# Reshaping a minibinder against a Bifidobacterium VRR-NUC protein

The starting design is an 89-residue minibinder that lays two helices across a VRR-NUC domain-containing protein from Bifidobacterium. Every structure and binding effect described here is a computed prediction, and none has been measured.

Target sequence: MVQIERDVERRLVTLVRRAGGWAPKWVSPGTLGVPDRIVFLPGGRVLFVEVKRPGGRPRPSQEAVHRRMARLGVPVVVVDDADGFAAEYLGAAADGNR

Starting binder: SAFMRFLFRVMDIAFNYAAGTVARIGHKESADDRQFFLQLYQSAAEQVKQGAVEEEGDPDAPDVRRLRALRDRQTERIKELLEEAAKRQ

The binder's first helix gathers Phe3, Phe6, Leu7 and Val10 around target Trp22, then crosses the target's strands, where Val10 meets Phe40 and Tyr17 meets Val46 and Phe48. Binder Ile25 and the loop residue Glu29 rest against Leu72 on a target helix. The binder's second helix brings Asp33 and Phe36 to that same helix, and Leu40 and Ser43 to Trp26 in a target loop.

Each round mutates the best binder so far, called the reference, and is compared with it.

## Round 1: Phe36 to Asp

What happens if Phe36, on the second helix, becomes Asp? The variant is far less likely to bind, by the model. The ring lies against target Arg68, Met69 and Leu72, whereas the Asp variant cannot be placed reliably. A carboxylate could pair with arginine, but probably cannot make up for the lost nonpolar surface.

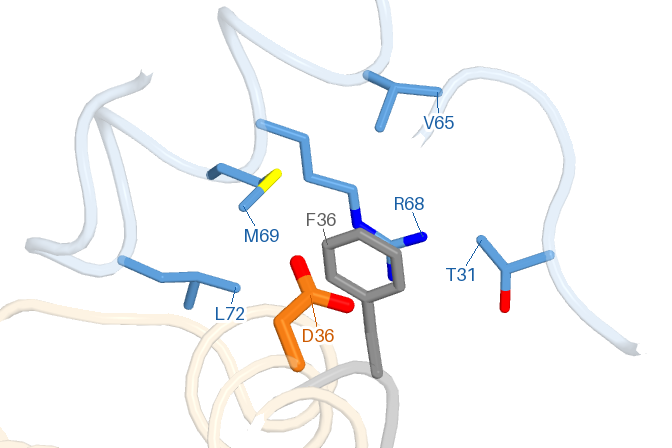
Phe36 to Asp, overlaid on the earlier pose, with the old side chain gray, the new one orange, and target residues including Arg68, Met69 and Leu72 blue. The close-ups each come from a single predicted structure, whose polar contacts are dashed; only those that persist from model to model count as bonds in the text.

## Round 2: Phe36 to Arg

And the opposite charge, Phe36 to Arg? This too underperforms badly in silico, with no dependable placement. Since both charges fare poorly, the patch around target Met69 and Leu72 seems to prefer a hydrophobic partner.

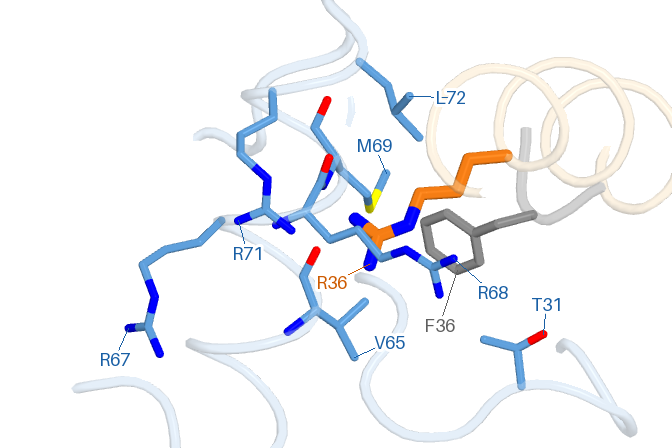
Phe36 to Arg, overlaid on the earlier pose, near target Arg68, Met69, Arg71 and Leu72.

## Round 3: Ile25 to Val and Leu40 to Tyr

What about Ile25 to Val on the first helix, with Leu40 to Tyr on the second? The modelled interface deteriorates sharply, and the binder's position becomes uncertain. Valine offers target Leu72 one carbon less, while tyrosine may crowd the place where leucine meets target Trp26 and Met69. Either could be responsible.

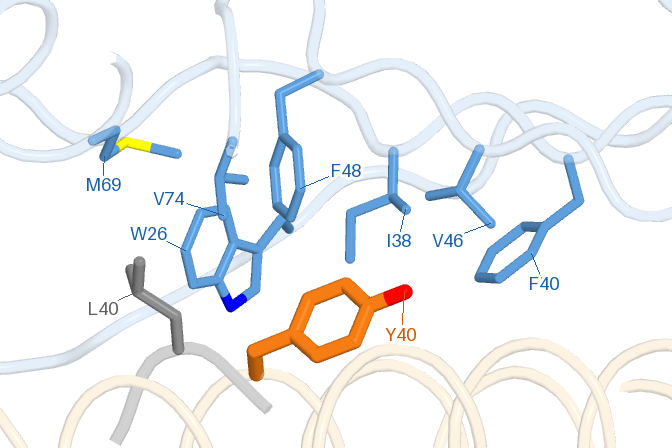
Leu40 to Tyr among target Trp26, Phe40, Phe48 and Met69.

## Round 4: Ser43 to Gln

How does the second helix take Ser43 to Gln? By the model, binding becomes much less likely, and no clear arrangement emerges. The small serine sits against target Trp26, so the longer glutamine may lack room.

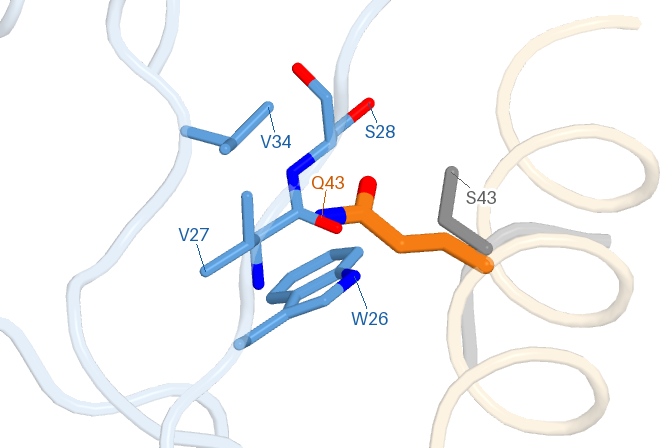
Ser43 to Gln, overlaid on the earlier pose, beside target Trp26, Val27 and Ser28.

## Round 5: Arg24 to His

Does Arg24 to His, on the first helix, matter? The variant underperforms by a wide margin in silico. Arginine only grazes target Gly73, histidine makes no lasting contact, and binder Glu29 and Asp33 even gain salt bridges to target Arg71. The contacts do not explain this result.

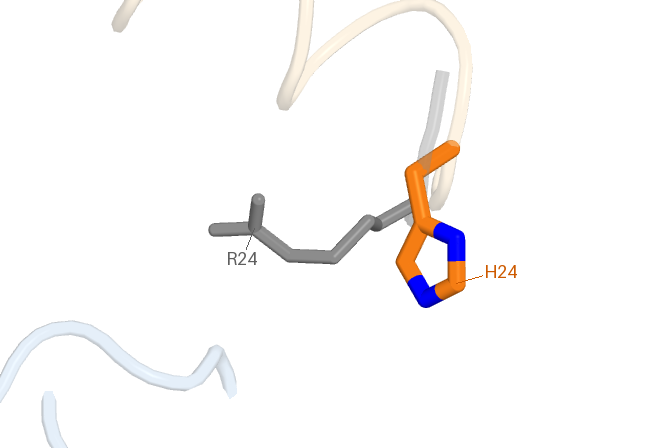
Arg24 to His, with the old binder overlaid on the new pose and no target residue close enough to draw.

## Round 6: Tyr17 to Met and Ala44 to Val

What follows from Tyr17 to Met on the first helix and Ala44 to Val on the second? The modelled interface deteriorates. Tyrosine spans target Val46, Phe48 and Val74, but methionine keeps only Phe48, and binder Phe36 loses target Leu72. Binder Val44 and Leu40 gain contacts with target Phe40 and Phe48, respectively. These may not repay the loss of a broad ring, though neither mutation is tested alone.

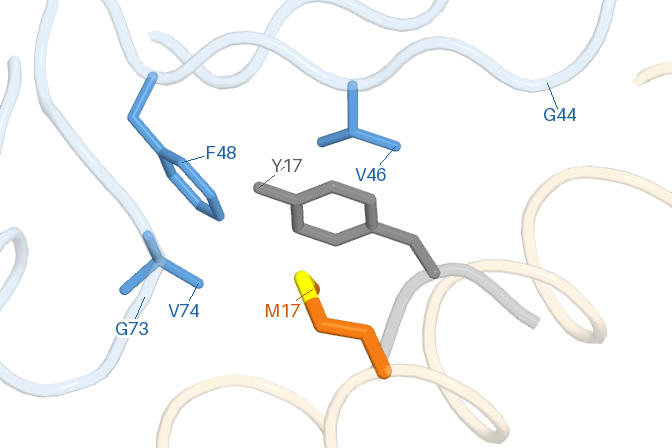
Tyr17 to Met beside target Val46, Phe48 and Val74.

## Round 7: Glu29 to Asp and Phe37 to Leu

How about Glu29 to Asp in the loop, with Phe37 to Leu on the second helix? The pair is less likely to bind, by the model. The shorter Asp29 hardly reaches target Leu72. Leu37 settles against that leucine, which Phe37 only brushes, while binder Thr21 gains target Val74 and binder Asp33 pairs with target Arg71. Thinner packing from the loop may outweigh these gains, but the cause is unresolved.

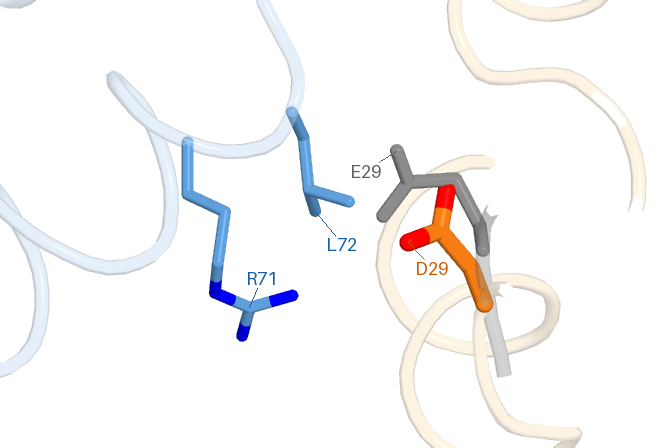
Glu29 to Asp near target Arg71 and Leu72.

## Round 8: Phe3 to Tyr and Ile25 to Val

What do Phe3 to Tyr and Ile25 to Val, both on the first helix, do together? They underperform heavily in silico, leaving no trustworthy view of their contacts with target Trp22 and Leu72. Val25 now appears in two large setbacks, which makes it suspect, but it is never tested by itself.

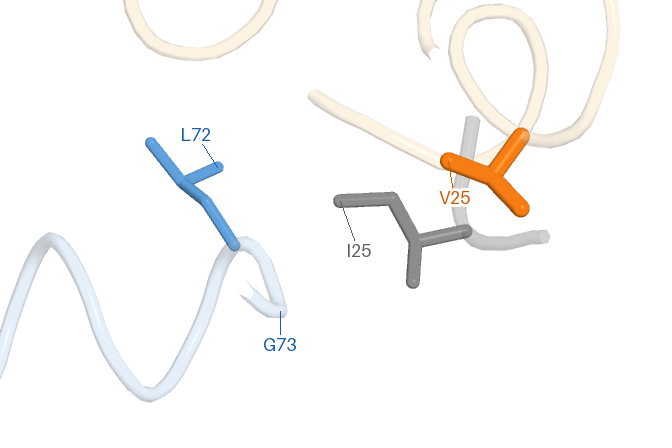
Ile25 to Val near target Leu72 and Gly73.

## Round 9: Asp33 to Phe

What if Asp33, on the second helix, becomes Phe? The modelled interface deteriorates severely, and the starting design remains the reference. Aspartate forms a salt bridge with target Arg68 while touching Leu72, and the Phe variant finds no convincing position. A ring cannot supply that charge pairing, which probably helps to seat the helix.

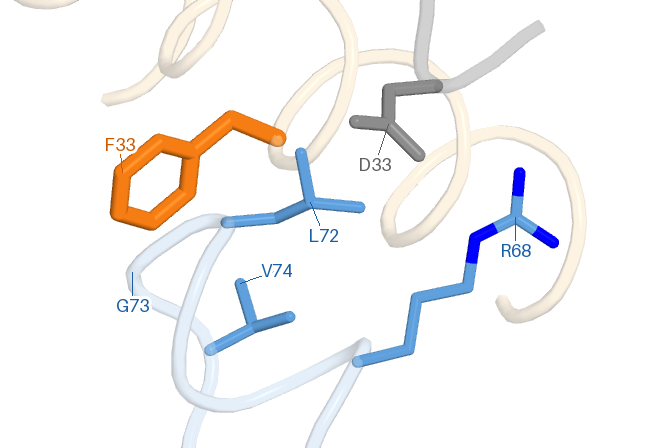
Asp33 to Phe, overlaid on the earlier pose, near target Arg68 and Leu72.

## Round 10: Glu29 to Phe

And the same kind of swap in the loop, Glu29 to Phe? It outperforms the start in silico and becomes the reference. Both side chains lie against target Leu72, but a nonpolar ring plausibly suits leucine better. Unlike Asp33, Glu29 has no salt bridge with the target to lose in the starting design. Farther away, binder Gln47 gains a hydrogen bond to the backbone of target Lys25.

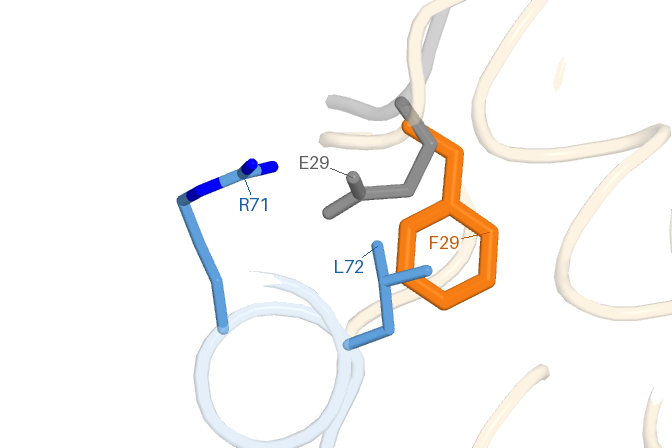
Glu29 to Phe beside target Arg71 and Leu72.

## Round 11: Gln47 to Thr and Gly51 to Ala

What comes of Gln47 to Thr with Gly51 to Ala, farther along the second helix? The modelled interface improves, and both mutations join Phe29 in the reference.

Glutamine hydrogen-bonds to the target backbone at Lys25 and Val27 and touches Trp26. Threonine gives up the Lys25 bond, keeps the others and adds target Pro24. Alanine rests on target Trp22, which glycine scarcely reaches, and generally favors a helix more. Binder Ser43 also gains a bond to the Val27 backbone and contact with target Pro29, while binder Phe36 reaches target Thr31. A closer fit along this target loop is a plausible reason, with the credit going to the pair.

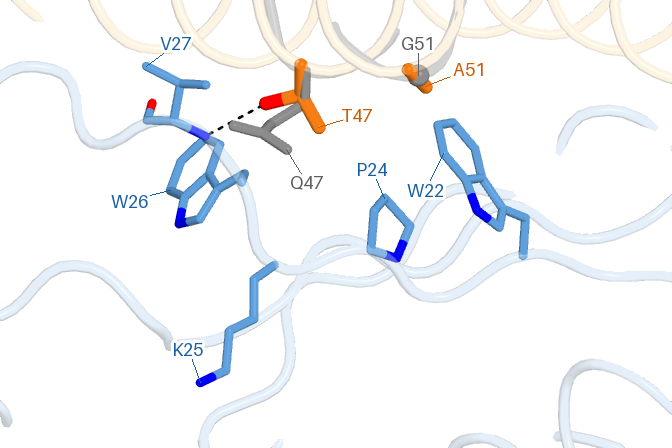
Gln47 to Thr and Gly51 to Ala along target Trp22, Pro24, Lys25, Trp26 and Val27.

## Round 12: Val10 to Met and Phe36 to Ala

How does Val10 to Met on the first helix fare alongside Phe36 to Ala on the second? Binding is less likely, by the model. Met10 retains valine's target partners, Trp22 and Phe40. Ala36, however, only skims target Arg68 and Leu72 and loses Thr31 and Met69, while binder Tyr17 loses target Val74. The missing ring is the likelier cause, given the earlier mutations at 36, although Met10 may contribute.

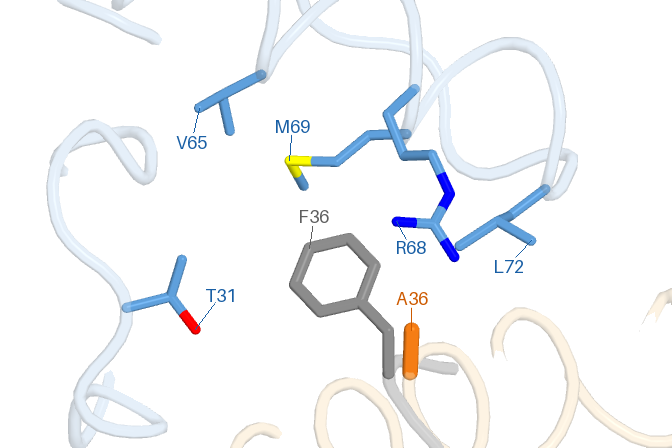
Phe36 to Ala near target Thr31, Arg68, Met69 and Leu72.

## Round 13: Ala14 to Val and Ala18 to Phe

What happens with Ala14 to Val and Ala18 to Phe, a turn apart on the first helix? The variant outperforms the reference in silico and replaces it. The alanines make little or no contact, whereas Val14 meets target Phe40 and Phe18 meets target Phe48. Together they probably fill spare room over the hydrophobic strands.

Other contacts shift. Binder Phe3, Phe36 and Phe37 pick up target Trp22, Leu32 and Val74, respectively, while binder Tyr17, Phe36 and Ser43 let go of target Val74, Thr31 and Pro29.

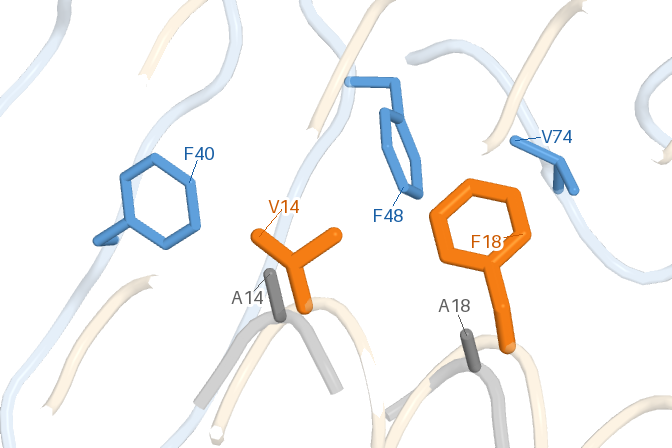
Ala14 to Val and Ala18 to Phe beside target Phe40, Phe48 and Val74.

## Round 14: Ser43 to Asn

Where does Ser43 to Asn leave the design? It is about as likely to bind, by the model, so serine stays. Asparagine trades the contact with target Trp26 and the bond to the Val27 backbone for packing against Val27 and Ser28, and binder Phe36 loses target Leu32. This shorter amide may fit more easily than glutamine, though the two are tested in different references.

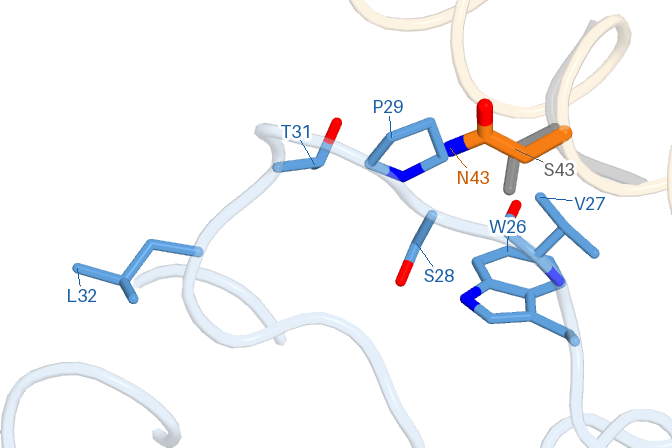
Ser43 to Asn near target Trp26, Val27 and Ser28.

## Round 15: Phe6 to Pro and Glu46 to Gln

What about Phe6 to Pro on the first helix, with Glu46 to Gln on the second? Performance in silico is roughly level, and neither is kept. Binder positions 3 and 6 both lose target Trp22, while Gln46 touches target Val27 as glutamate does. Proline usually disturbs a helix, but may cost less this near its beginning.

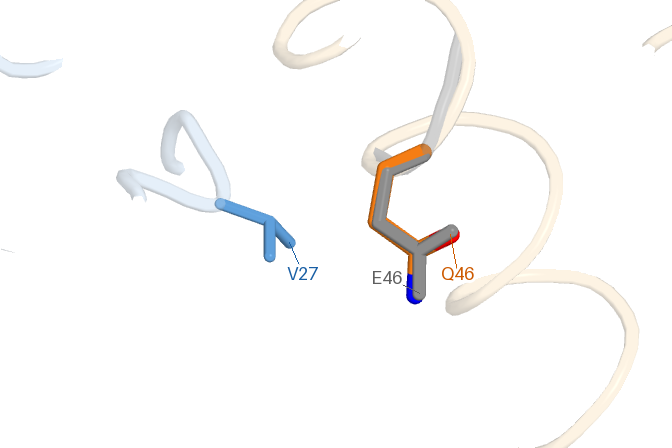
Glu46 to Gln beside target Val27.

## Round 16: Glu46 to Met

Does Glu46 to Met make a difference? The modelled interface holds about steady, and the reference stands. Methionine keeps the contact with target Val27, but binder Gln50 loses its own. The charge at 46 appears dispensable.

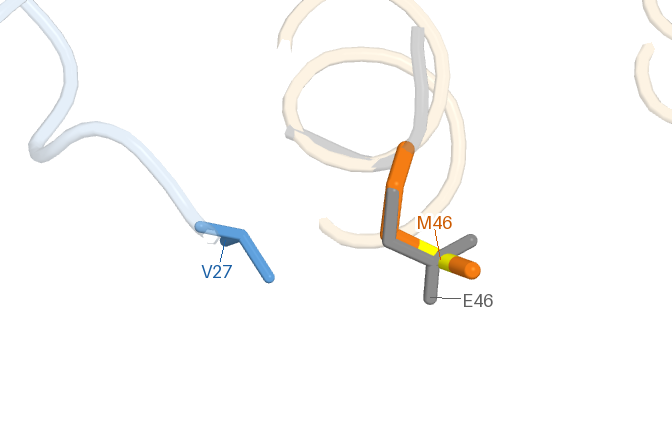
Glu46 to Met next to target Val27.

## Round 17: Phe6 to Ile

How does Phe6 to Ile compare? It about matches the reference in silico and is not carried forward. Isoleucine loses the ring's contact with target Trp22, while binder Ser43 gains a hydrogen bond to target Trp26. As with proline, the result suggests that Phe6 contributes little.

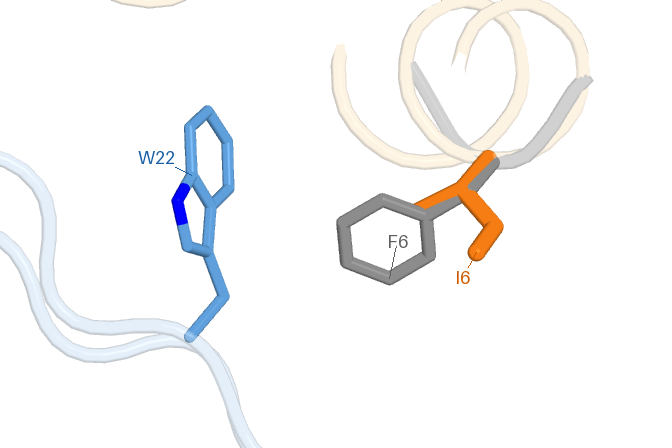
Phe6 to Ile near target Trp22.

## The overall best design

The best design is the reference from round 13, which is far more likely to bind than the start, by the model. It carries Ala14 to Val, Ala18 to Phe, Glu29 to Phe, Gln47 to Thr and Gly51 to Ala, and its interface is predicted with confidence.

Final binder: SAFMRFLFRVMDIVFNYFAGTVARIGHKFSADDRQFFLQLYQSAAETVKQAAVEEEGDPDAPDVRRLRALRDRQTERIKELLEEAAKRQ

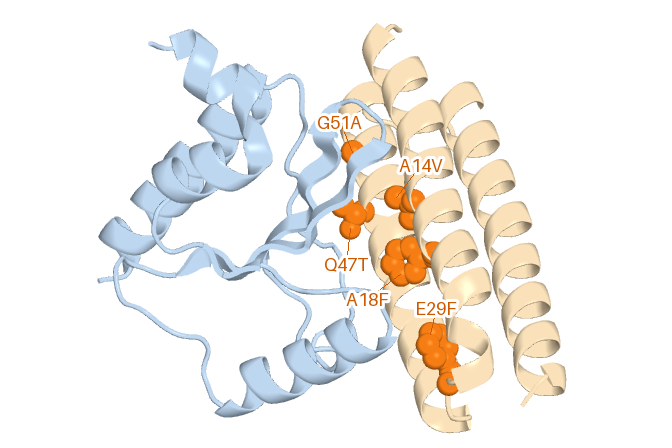
The whole final complex, with the target pale blue, the binder pale orange and the side chains that differ from the start as orange spheres.

## What does this target want from a binder?

The predictions favor broad hydrophobic coverage with a few well-placed polar groups. At the target helix, that means binder Phe29 and Ile25 against Leu72, a ring at binder position 36 over Arg68, Met69 and Leu72, and an acid at 33, which pairs with target Arg68 and Arg71 in the final design.

Over the target's strands, they favor binder Val14 together with Phe18, alongside Tyr17, which ends up also bonding to the backbone of target Gly73. Along the target loop from Trp22 to Val27, they favor compact binder residues: Ser43 and Thr47 to bond with the backbone, and Ala51 against Trp22. Binder positions 6 and 46 look tolerant.

The predictions argue against a charge at binder position 36, Phe at 33, Gln at 43 and, for unclear reasons, His at 24. Smaller side chains at 17 or 25 and Tyr at 40 also warrant caution, although that evidence comes only from paired mutations.